# Nanobody designs against a HicA family toxin

The target is a HicA family addiction module toxin from the Terrabacteria group.

Target sequence: MLLTVVIQLNQLLKLSKLLYESISGKQLCKIVEQKGWVVRRITGSHHIYENPESEQILSIPVHRNQDLKIGTLKALMKIAQLSEEDLL

Starting nanobody, numbered sequentially like the target: EVQLVESGGGLVQPGGSLRLSCTTSTSFGGFQEMGWYRQAPGKQRELVASIRSDGSTTYADSMKGRFTISRDNARNTVFLEMNNLTTEDTAVYYCNALREISPLTAKNYWGQGTQVTVSS

Structure prediction before any mutation:
């Protein structure tokens, strides 16, 4: 019982951090690949993705392990139709 | 409304040549990249060649040396010269254009396709 509560609190903490913190472009690339996006090419720092189920092209900036600005992450998630849970 | 109109497809003998054309209703200044994709029956659509606004090009490895992409900005037309065609080149060829919407996304535009058939 006590261990289950600690695990649930840790999971809620991780979700709440994603409301205010970001992930790197590298991490986002791996996530979108798992959702069926395929890299079309890399142009400068941007990794360009296509998905047969989307009419849009997704352009993810990748700067080593730097986190995306939170506004950029949110915009990319909207384009890719990702939820915060998809980032866990 | 953006429209892409392909022409130049048809039936050709192995070893033959074709020139595909794609004309846009909007000047090329509105597109960051234009190109050609193809889809054979039962296969996924694949890149053949593309040309970017700065003039740089990309070719699929199997097309290098046989196919040439070029553009005529004044006529809003992109061309694909296809030489030494084989039966493996039989497919529907689609014109594609990318218009940037933001630094994070672009919109794909597709033509209806033109059939290329390589058969003896």
């Amino acid at each position: 019982m006590l261990l289950t509560v600690v695990i649930q609190l840790n999971q809620l903490l991780k979700l709440s951090k994603l409301l205010y913190e970001s992930i790197s472009g590298k991490q986002l690339c791996k996530i979108v690949e798992q959702k069926g996006w395929v890299v079309r090419r890399i142009t400068g720092s941007h990794h360009i993705y296509e998905n047969p189920e989307s009419e849009q092209i997704l352009s993810i900036p990748v700067h080593r392990n730097q986190d995306l600005k939170i506004g950029t992450l949110k915009a990319l998630m909207k384009i890719a139709q990702l939820s915060e849970e998809d980032l866990l | 409304e953006v429209q892409l109109v392909e022409s130049g497809g048809g039936l050709v003998q192995p070893g033959g040549s074709l020139r595909l054309s794609c004309t846009t209703s909007t000047s090329f200044g509105g597109f960051q990249e234009m190109g050609w994709y193809r889809q054979a029956p039962g296969k996924q659509r694949e890149l053949v060649a593309s040309i970017r606004s700065d003039g740089s090009t990309t070719y699929a490895d199997s097309m290098k040396g046989r196919f040439t992409i070029s553009r005529d900005n004044a006529r809003n037309t992109v061309f694909l010269e296809m030489n030494n065609l084989t039966t493996e080149d039989t497919a529907v060829y689609y014109c594609n254009a990318l218009r940037e919407i933001s630094p994070l996304t672009a919109k794909n535009y597709w033509g209806q396709g033109t059939q290329v058939t390589v058969s003896s």

All structures here are predicted, and every binding outcome is computed from them rather than measured.

## Design 1: L104I/T105D

Problem: In the binder's CDR3, Leu104 pairs backbones with target Ser59 and packs against Thr72 and Leu76. Binder Thr105 hydrogen-bonds to the target's Ile57 backbone and touches Ile79. How do isoleucine and aspartate compare?

Solution: The design is predicted to bind worse than its parent, the starting nanobody. No reliable pose emerges. Altered branching or a charge beside hydrophobic residues could be responsible.

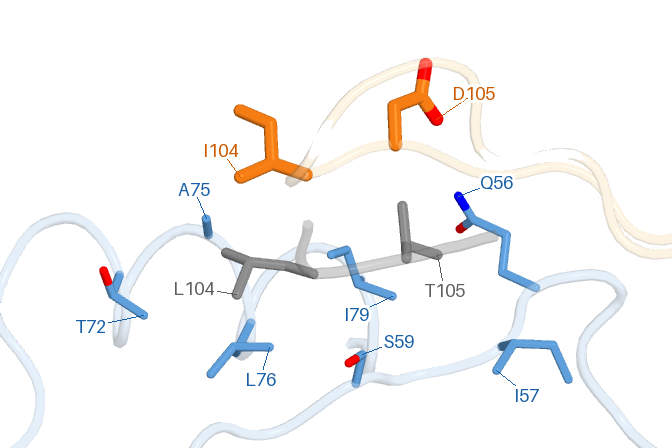
L104I/T105D overlaid on the parent's pose near Ile57, Leu76 and Ile79, with old side chains gray, new ones orange and target residues blue. Each close-up shows one of several predicted models, with close polar atoms joined by dashes; a bond that most other predictions lack is treated as absent in the text.

## Design 2: N96L/L104M/A106L

Problem: Binder Asn96 hydrogen-bonds to target Arg40, Leu104 rests on the target's Thr72 and Leu76, and Ala106 pairs backbones with target Ile57. What do these three changes do?

Solution: They are expected to reduce affinity, and the pose is uncertain. Leucine cannot make Asn96's side-chain hydrogen bond, which is one possible cause.

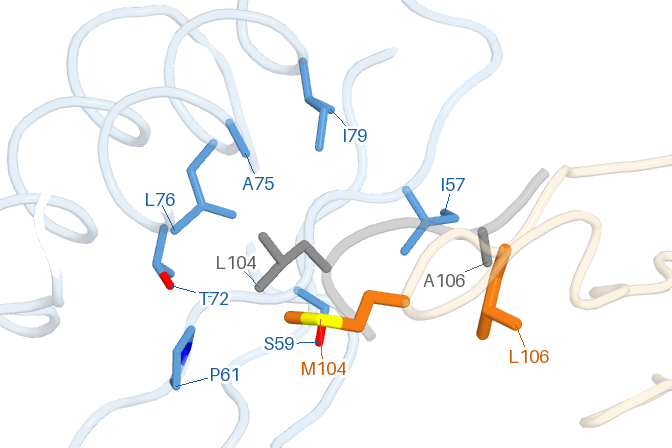
L104M/A106L overlaid on the parent's pose near target Ile57, Ser59 and Leu76.

## Design 3: R52L/E100R

Problem: Arg52 in the binder's CDR2 lies near target Arg41, while binder Glu100 has no stable contact. What follows from changing both?

Solution: The design is predicted to bind more tightly and becomes the parent. Leu52 only grazes Arg41, and Arg100 makes no lasting contact. Binder Ile101 and Lys107 now touch target Gln56 and Glu55, respectively. Relief of repulsion at position 52 may help, though neither change is tested alone.

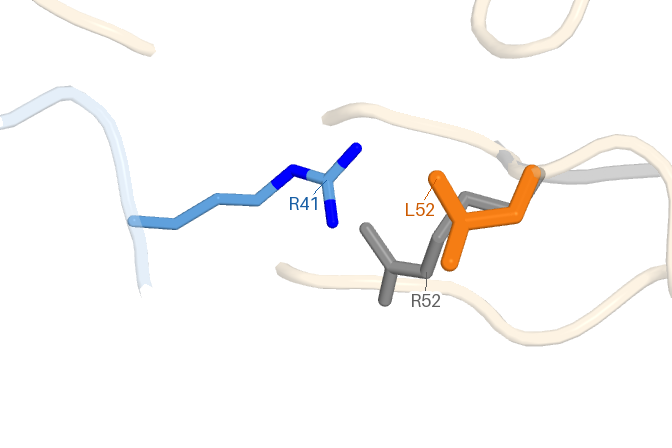
R52L beside target Arg41.

## Design 4: I101Y/L104D

Problem: Binder Ile101 touches target Gln56, and Leu104 lies against target Thr72 and Leu76. How do tyrosine and aspartate fare?

Solution: Predicted binding is far weaker, with no dependable pose. Burying a carboxylate against a hydrophobic surface is probably costly, and the tyrosine may contribute.

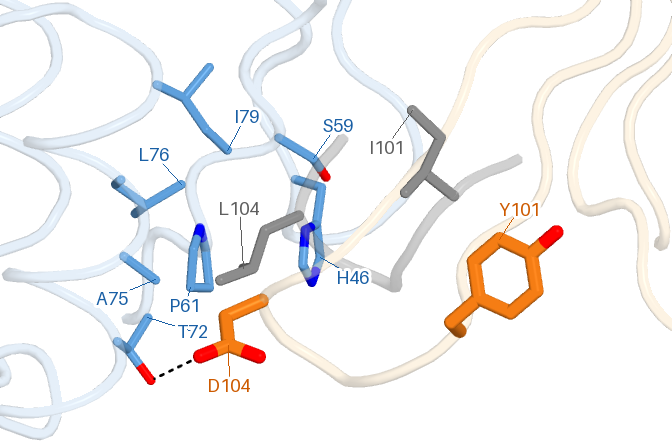
L104D/I101Y with target Ser59, Thr72 and Leu76.

## Design 5: Q32E/T105R/N108S

Problem: Gln32 in the binder's CDR1 has no regular partner. Binder Thr105 contacts target Ile57 and Ile79, while Asn108 pairs backbones with target Glu55 and touches Ile57. What is the combined effect?

Solution: The changes are expected to enhance affinity, and all three are carried forward. Glu32 forms a salt bridge with target Arg41, which binder Glu33 now packs against and Arg100 approaches. Arg105 hydrogen-bonds to target Gln56 and packs on it and Ile79, while Ser108 preserves the old contacts. Binder Leu104 gains target Pro61, but Ile101 and Lys107 lose their packing. The new polar interactions plausibly outweigh those losses.

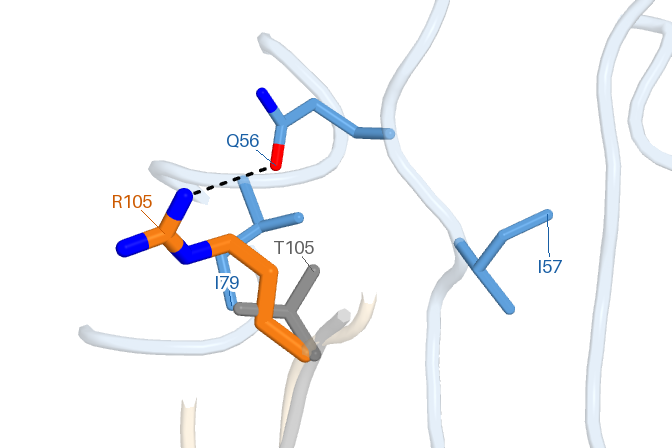
T105R with target Gln56, Ile57 and Ile79.

## Design 6: R100K/L104F

Problem: Binder Arg100 sits near the like-charged target Arg41, and Leu104 covers target Pro61, Thr72 and Leu76. What happens with lysine and phenylalanine?

Solution: This design is inferior by the score. Lys100 has no persistent contact, and Phe104 keeps leucine's partners. The contacts do not explain the decline.

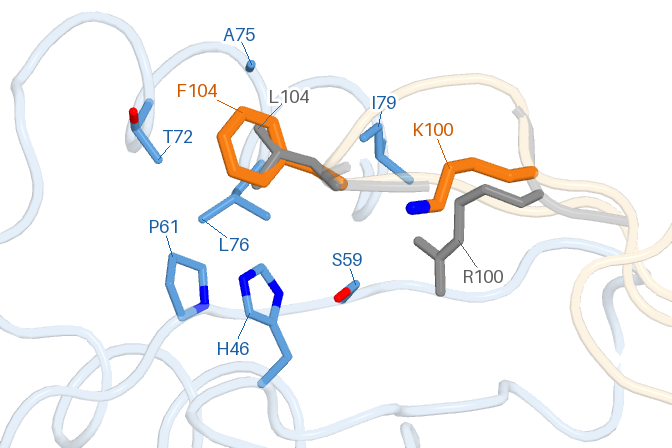
L104F/R100K with target Pro61, Thr72 and Leu76.

## Design 7: R100S/L104M

Problem: With binder Arg100 still near target Arg41 and Leu104 on the same patch, how do serine and methionine compare?

Solution: The design is predicted to bind much more weakly. Ser100 has no stable partner, Met104 trades target Pro61 for Ala75, and binder Tyr37 stops packing on target Arg40. The shifted packing may matter, but either change could be the cause.

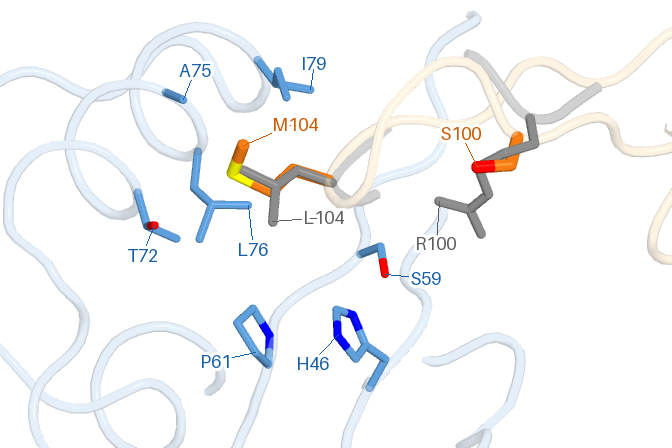
L104M/R100S with target Pro61, Ala75 and Leu76.

## Design 8: A106F/K107R

Problem: Binder Ala106 pairs backbones with target Ile57 and packs against it, while Lys107 forms a salt bridge with target Glu55. What do larger side chains do?

Solution: They are expected to reduce affinity. Both positions keep their contacts, and Phe106 adds target Ser59. However, binder Glu32 loses its salt bridge with target Arg41, and Arg100 no longer lies near that residue. The added bulk may shift the binder.

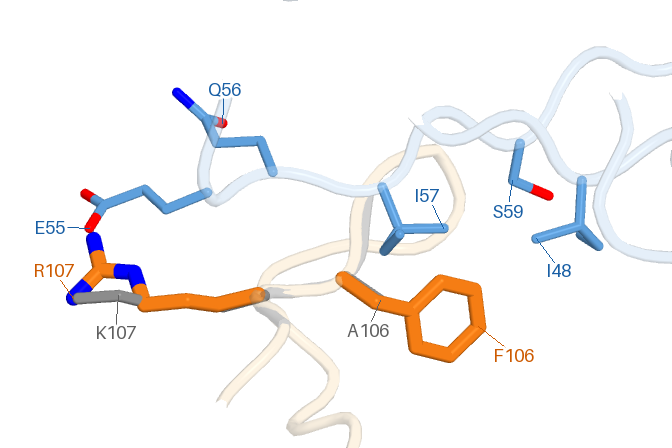
A106F/K107R with target Glu55, Ile57 and Ser59.

## Design 9: L104S/R105Y/S108L

Problem: Binder Leu104 covers target Pro61, Thr72 and Leu76, Arg105 engages target Gln56 and Ile79, and Ser108 contacts target Glu55 and Ile57. What results from replacing all three?

Solution: The design is predicted to bind far worse and has no trustworthy pose. Serine is probably too small and polar to replace Leu104, although the other changes may share responsibility.

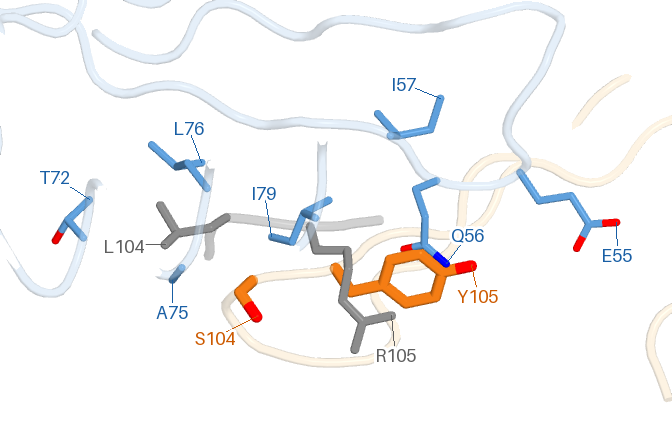
L104S/R105Y overlaid on the parent's pose near target Gln56, Leu76 and Ile79.

## Design 10: A106S/K107I

Problem: Binder Ala106 lies along target Ile57, and Lys107 pairs its charge with target Glu55. How do serine and isoleucine fare?

Solution: The design is superior by the score and becomes the parent. Ser106 retains alanine's contacts, while Ile107 only brushes target Glu55, Gln56 and Ile57. The salt bridge appears dispensable. Isoleucine's preference for extended backbones might help, but the contacts offer no clear explanation.

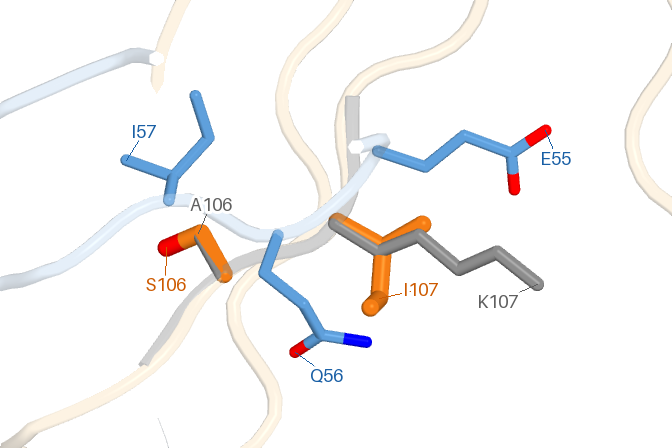
A106S/K107I with target Glu55, Gln56 and Ile57.

## Design 11: G29S/I101V/S102T

Problem: Binder Gly29, Ile101 and Ser102 have no consistent target contacts. Does changing them matter?

Solution: Predicted binding is about the same, so the parent stays. The replacements also lack steady contacts, which fits the outcome.

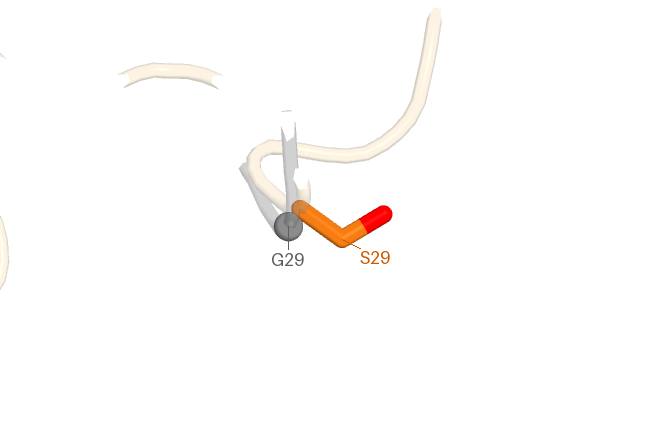
G29S, with no target residue close enough to draw.

## Design 12: R105S/S106A

Problem: Binder Arg105 hydrogen-bonds to target Gln56 and touches Ile79, while Ser106 lies along target Ile57. What does trimming both do?

Solution: The design is predicted to bind more weakly. Ser105 keeps Ile79 but lacks the hydrogen bond, Ala106 preserves the Ile57 contacts, and binder Ile107 gains packing on Gln56. The missing hydrogen bond is a plausible cause, though reversing A106S may also count.

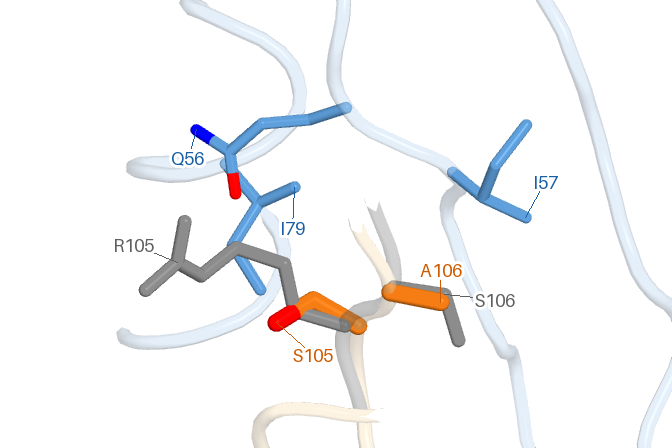
R105S/S106A with target Gln56, Ile57 and Ile79.

## Design 13: R100N/S106L

Problem: Binder Arg100 neighbors target Arg41, and Ser106 pairs with and packs on target Ile57. How do asparagine and leucine compare?

Solution: The pair is expected to reduce affinity. Asn100 has no lasting contact, Leu106 keeps Ile57, and binder Arg105 adds packing on target Gln56. These contacts leave the decline unexplained, though it echoes earlier designs that replace Arg100 or put bulk at 106.

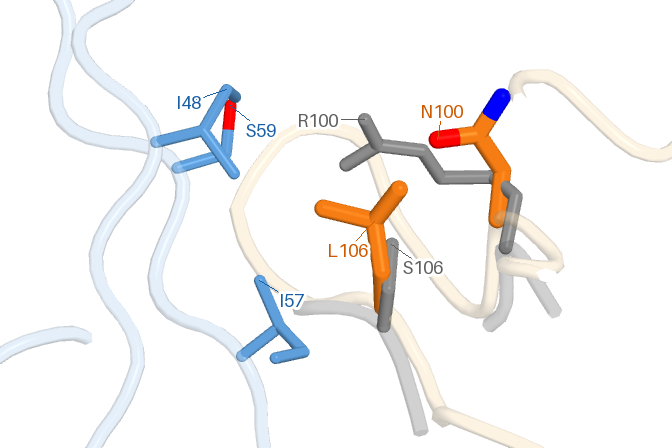
S106L/R100N with target Ile48, Ile57 and Ser59.

## Design 14: L98F/R100F

Problem: Binder Leu98 packs against target Arg40 and Ile57, with Arg100 near target Arg41. What is the effect of two phenylalanines?

Solution: Predicted binding is much worse, and no convincing pose is found. A ring may crowd the space Leu98 fills, and losing Arg100 could add to the cost.

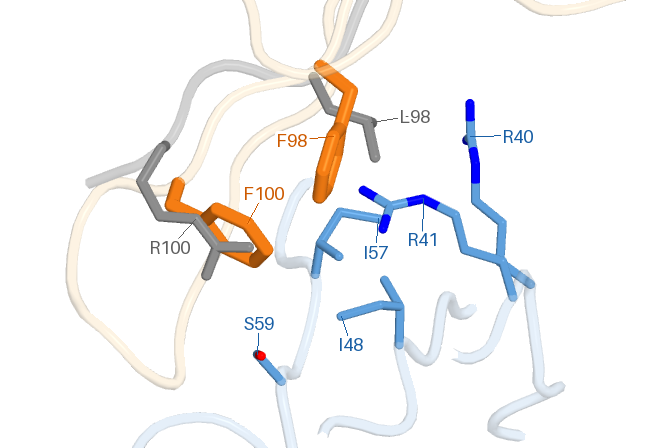
L98F/R100F overlaid on the parent's pose near target Arg40, Arg41 and Ile57.

## Design 15: F28V/F31L/S102T

Problem: Phe28 and Phe31 in the binder's CDR1, like Ser102 in CDR3, have no stable target contacts. What follows from replacing them?

Solution: The design is predicted to bind better and becomes the parent. None of the new residues gains a steady contact, so any benefit is presumably indirect, perhaps through loop shape.

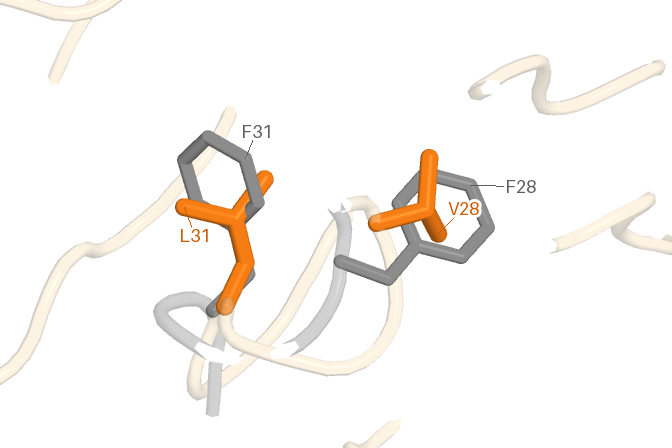
F28V/F31L, with no target residue close enough to draw.

## Design 16: G29S/I101V

Problem: Binder Gly29 and Ile101 still lack regular target partners. What do serine and valine do in this parent?

Solution: The score is essentially unchanged, and the parent stays. Neither replacement engages the target consistently, suggesting that both positions tolerate modest changes.

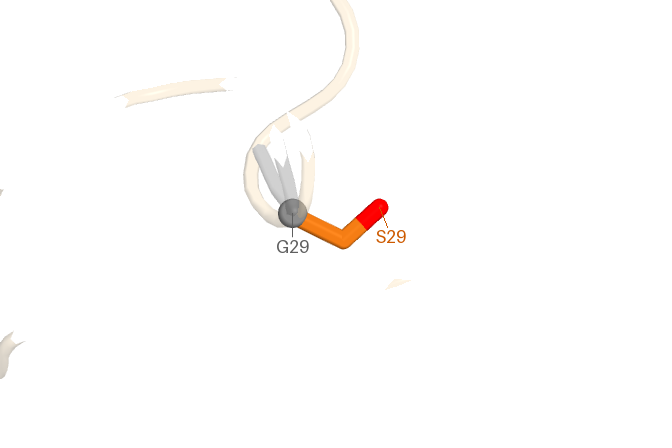
G29S, with no target residue near enough to show.

## What the target wants

Design 15 is the best overall, carrying F28V/F31L/Q32E/R52L/E100R/S102T/T105R/A106S/K107I/N108S. It has a confidently modelled interface and is predicted to bind far more tightly than the starting nanobody.

Final sequence: EVQLVESGGGLVQPGGSLRLSCTTSTSVGGLEEMGWYRQAPGKQRELVASILSDGSTTYADSMKGRFTISRDNARNTVFLEMNNLTTEDTAVYYCNALRRITPLRSISYWGQGTQVTVSS

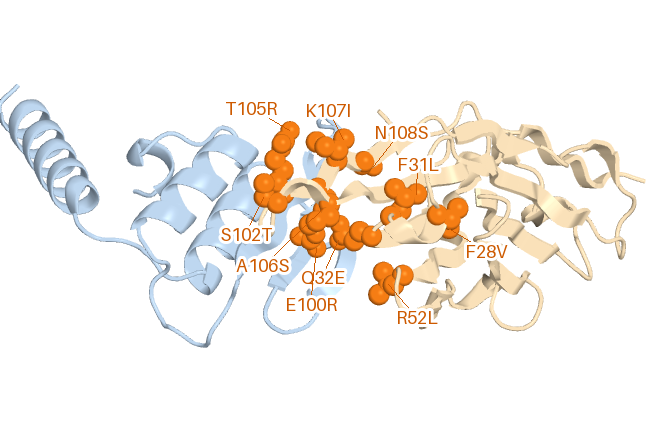
The final complex, with the target pale blue, the binder pale orange and side chains that differ from the start as orange spheres.

The predictions favor a CDR3 running along the target's edge at Glu55, Ile57 and Ser59, held by backbone hydrogen bonds from binder positions 108, 106 and 104, with Pro103 also bonding to Ser59. They favor leucine at 104 against target Pro61, Thr72 and Leu76, arginine at 105 reaching target Gln56 and Ile79, and small side chains at 106 and 108. Position 107 needs no charge.

Around target Arg40 and Arg41, the favored binder offers acidic Glu32 and Glu33, hydrogen bonds from Tyr37 and Asn96, and nonpolar packing from Leu52 and Leu98. Arg100 is worth keeping despite the nearby like charge, since every design replacing it is predicted to bind worse.

The predictions argue against replacing Leu104, especially with a polar or charged residue, and against bulk at 106 or an aromatic ring at 98. Because changes are always combined, these preferences for single positions remain inferences.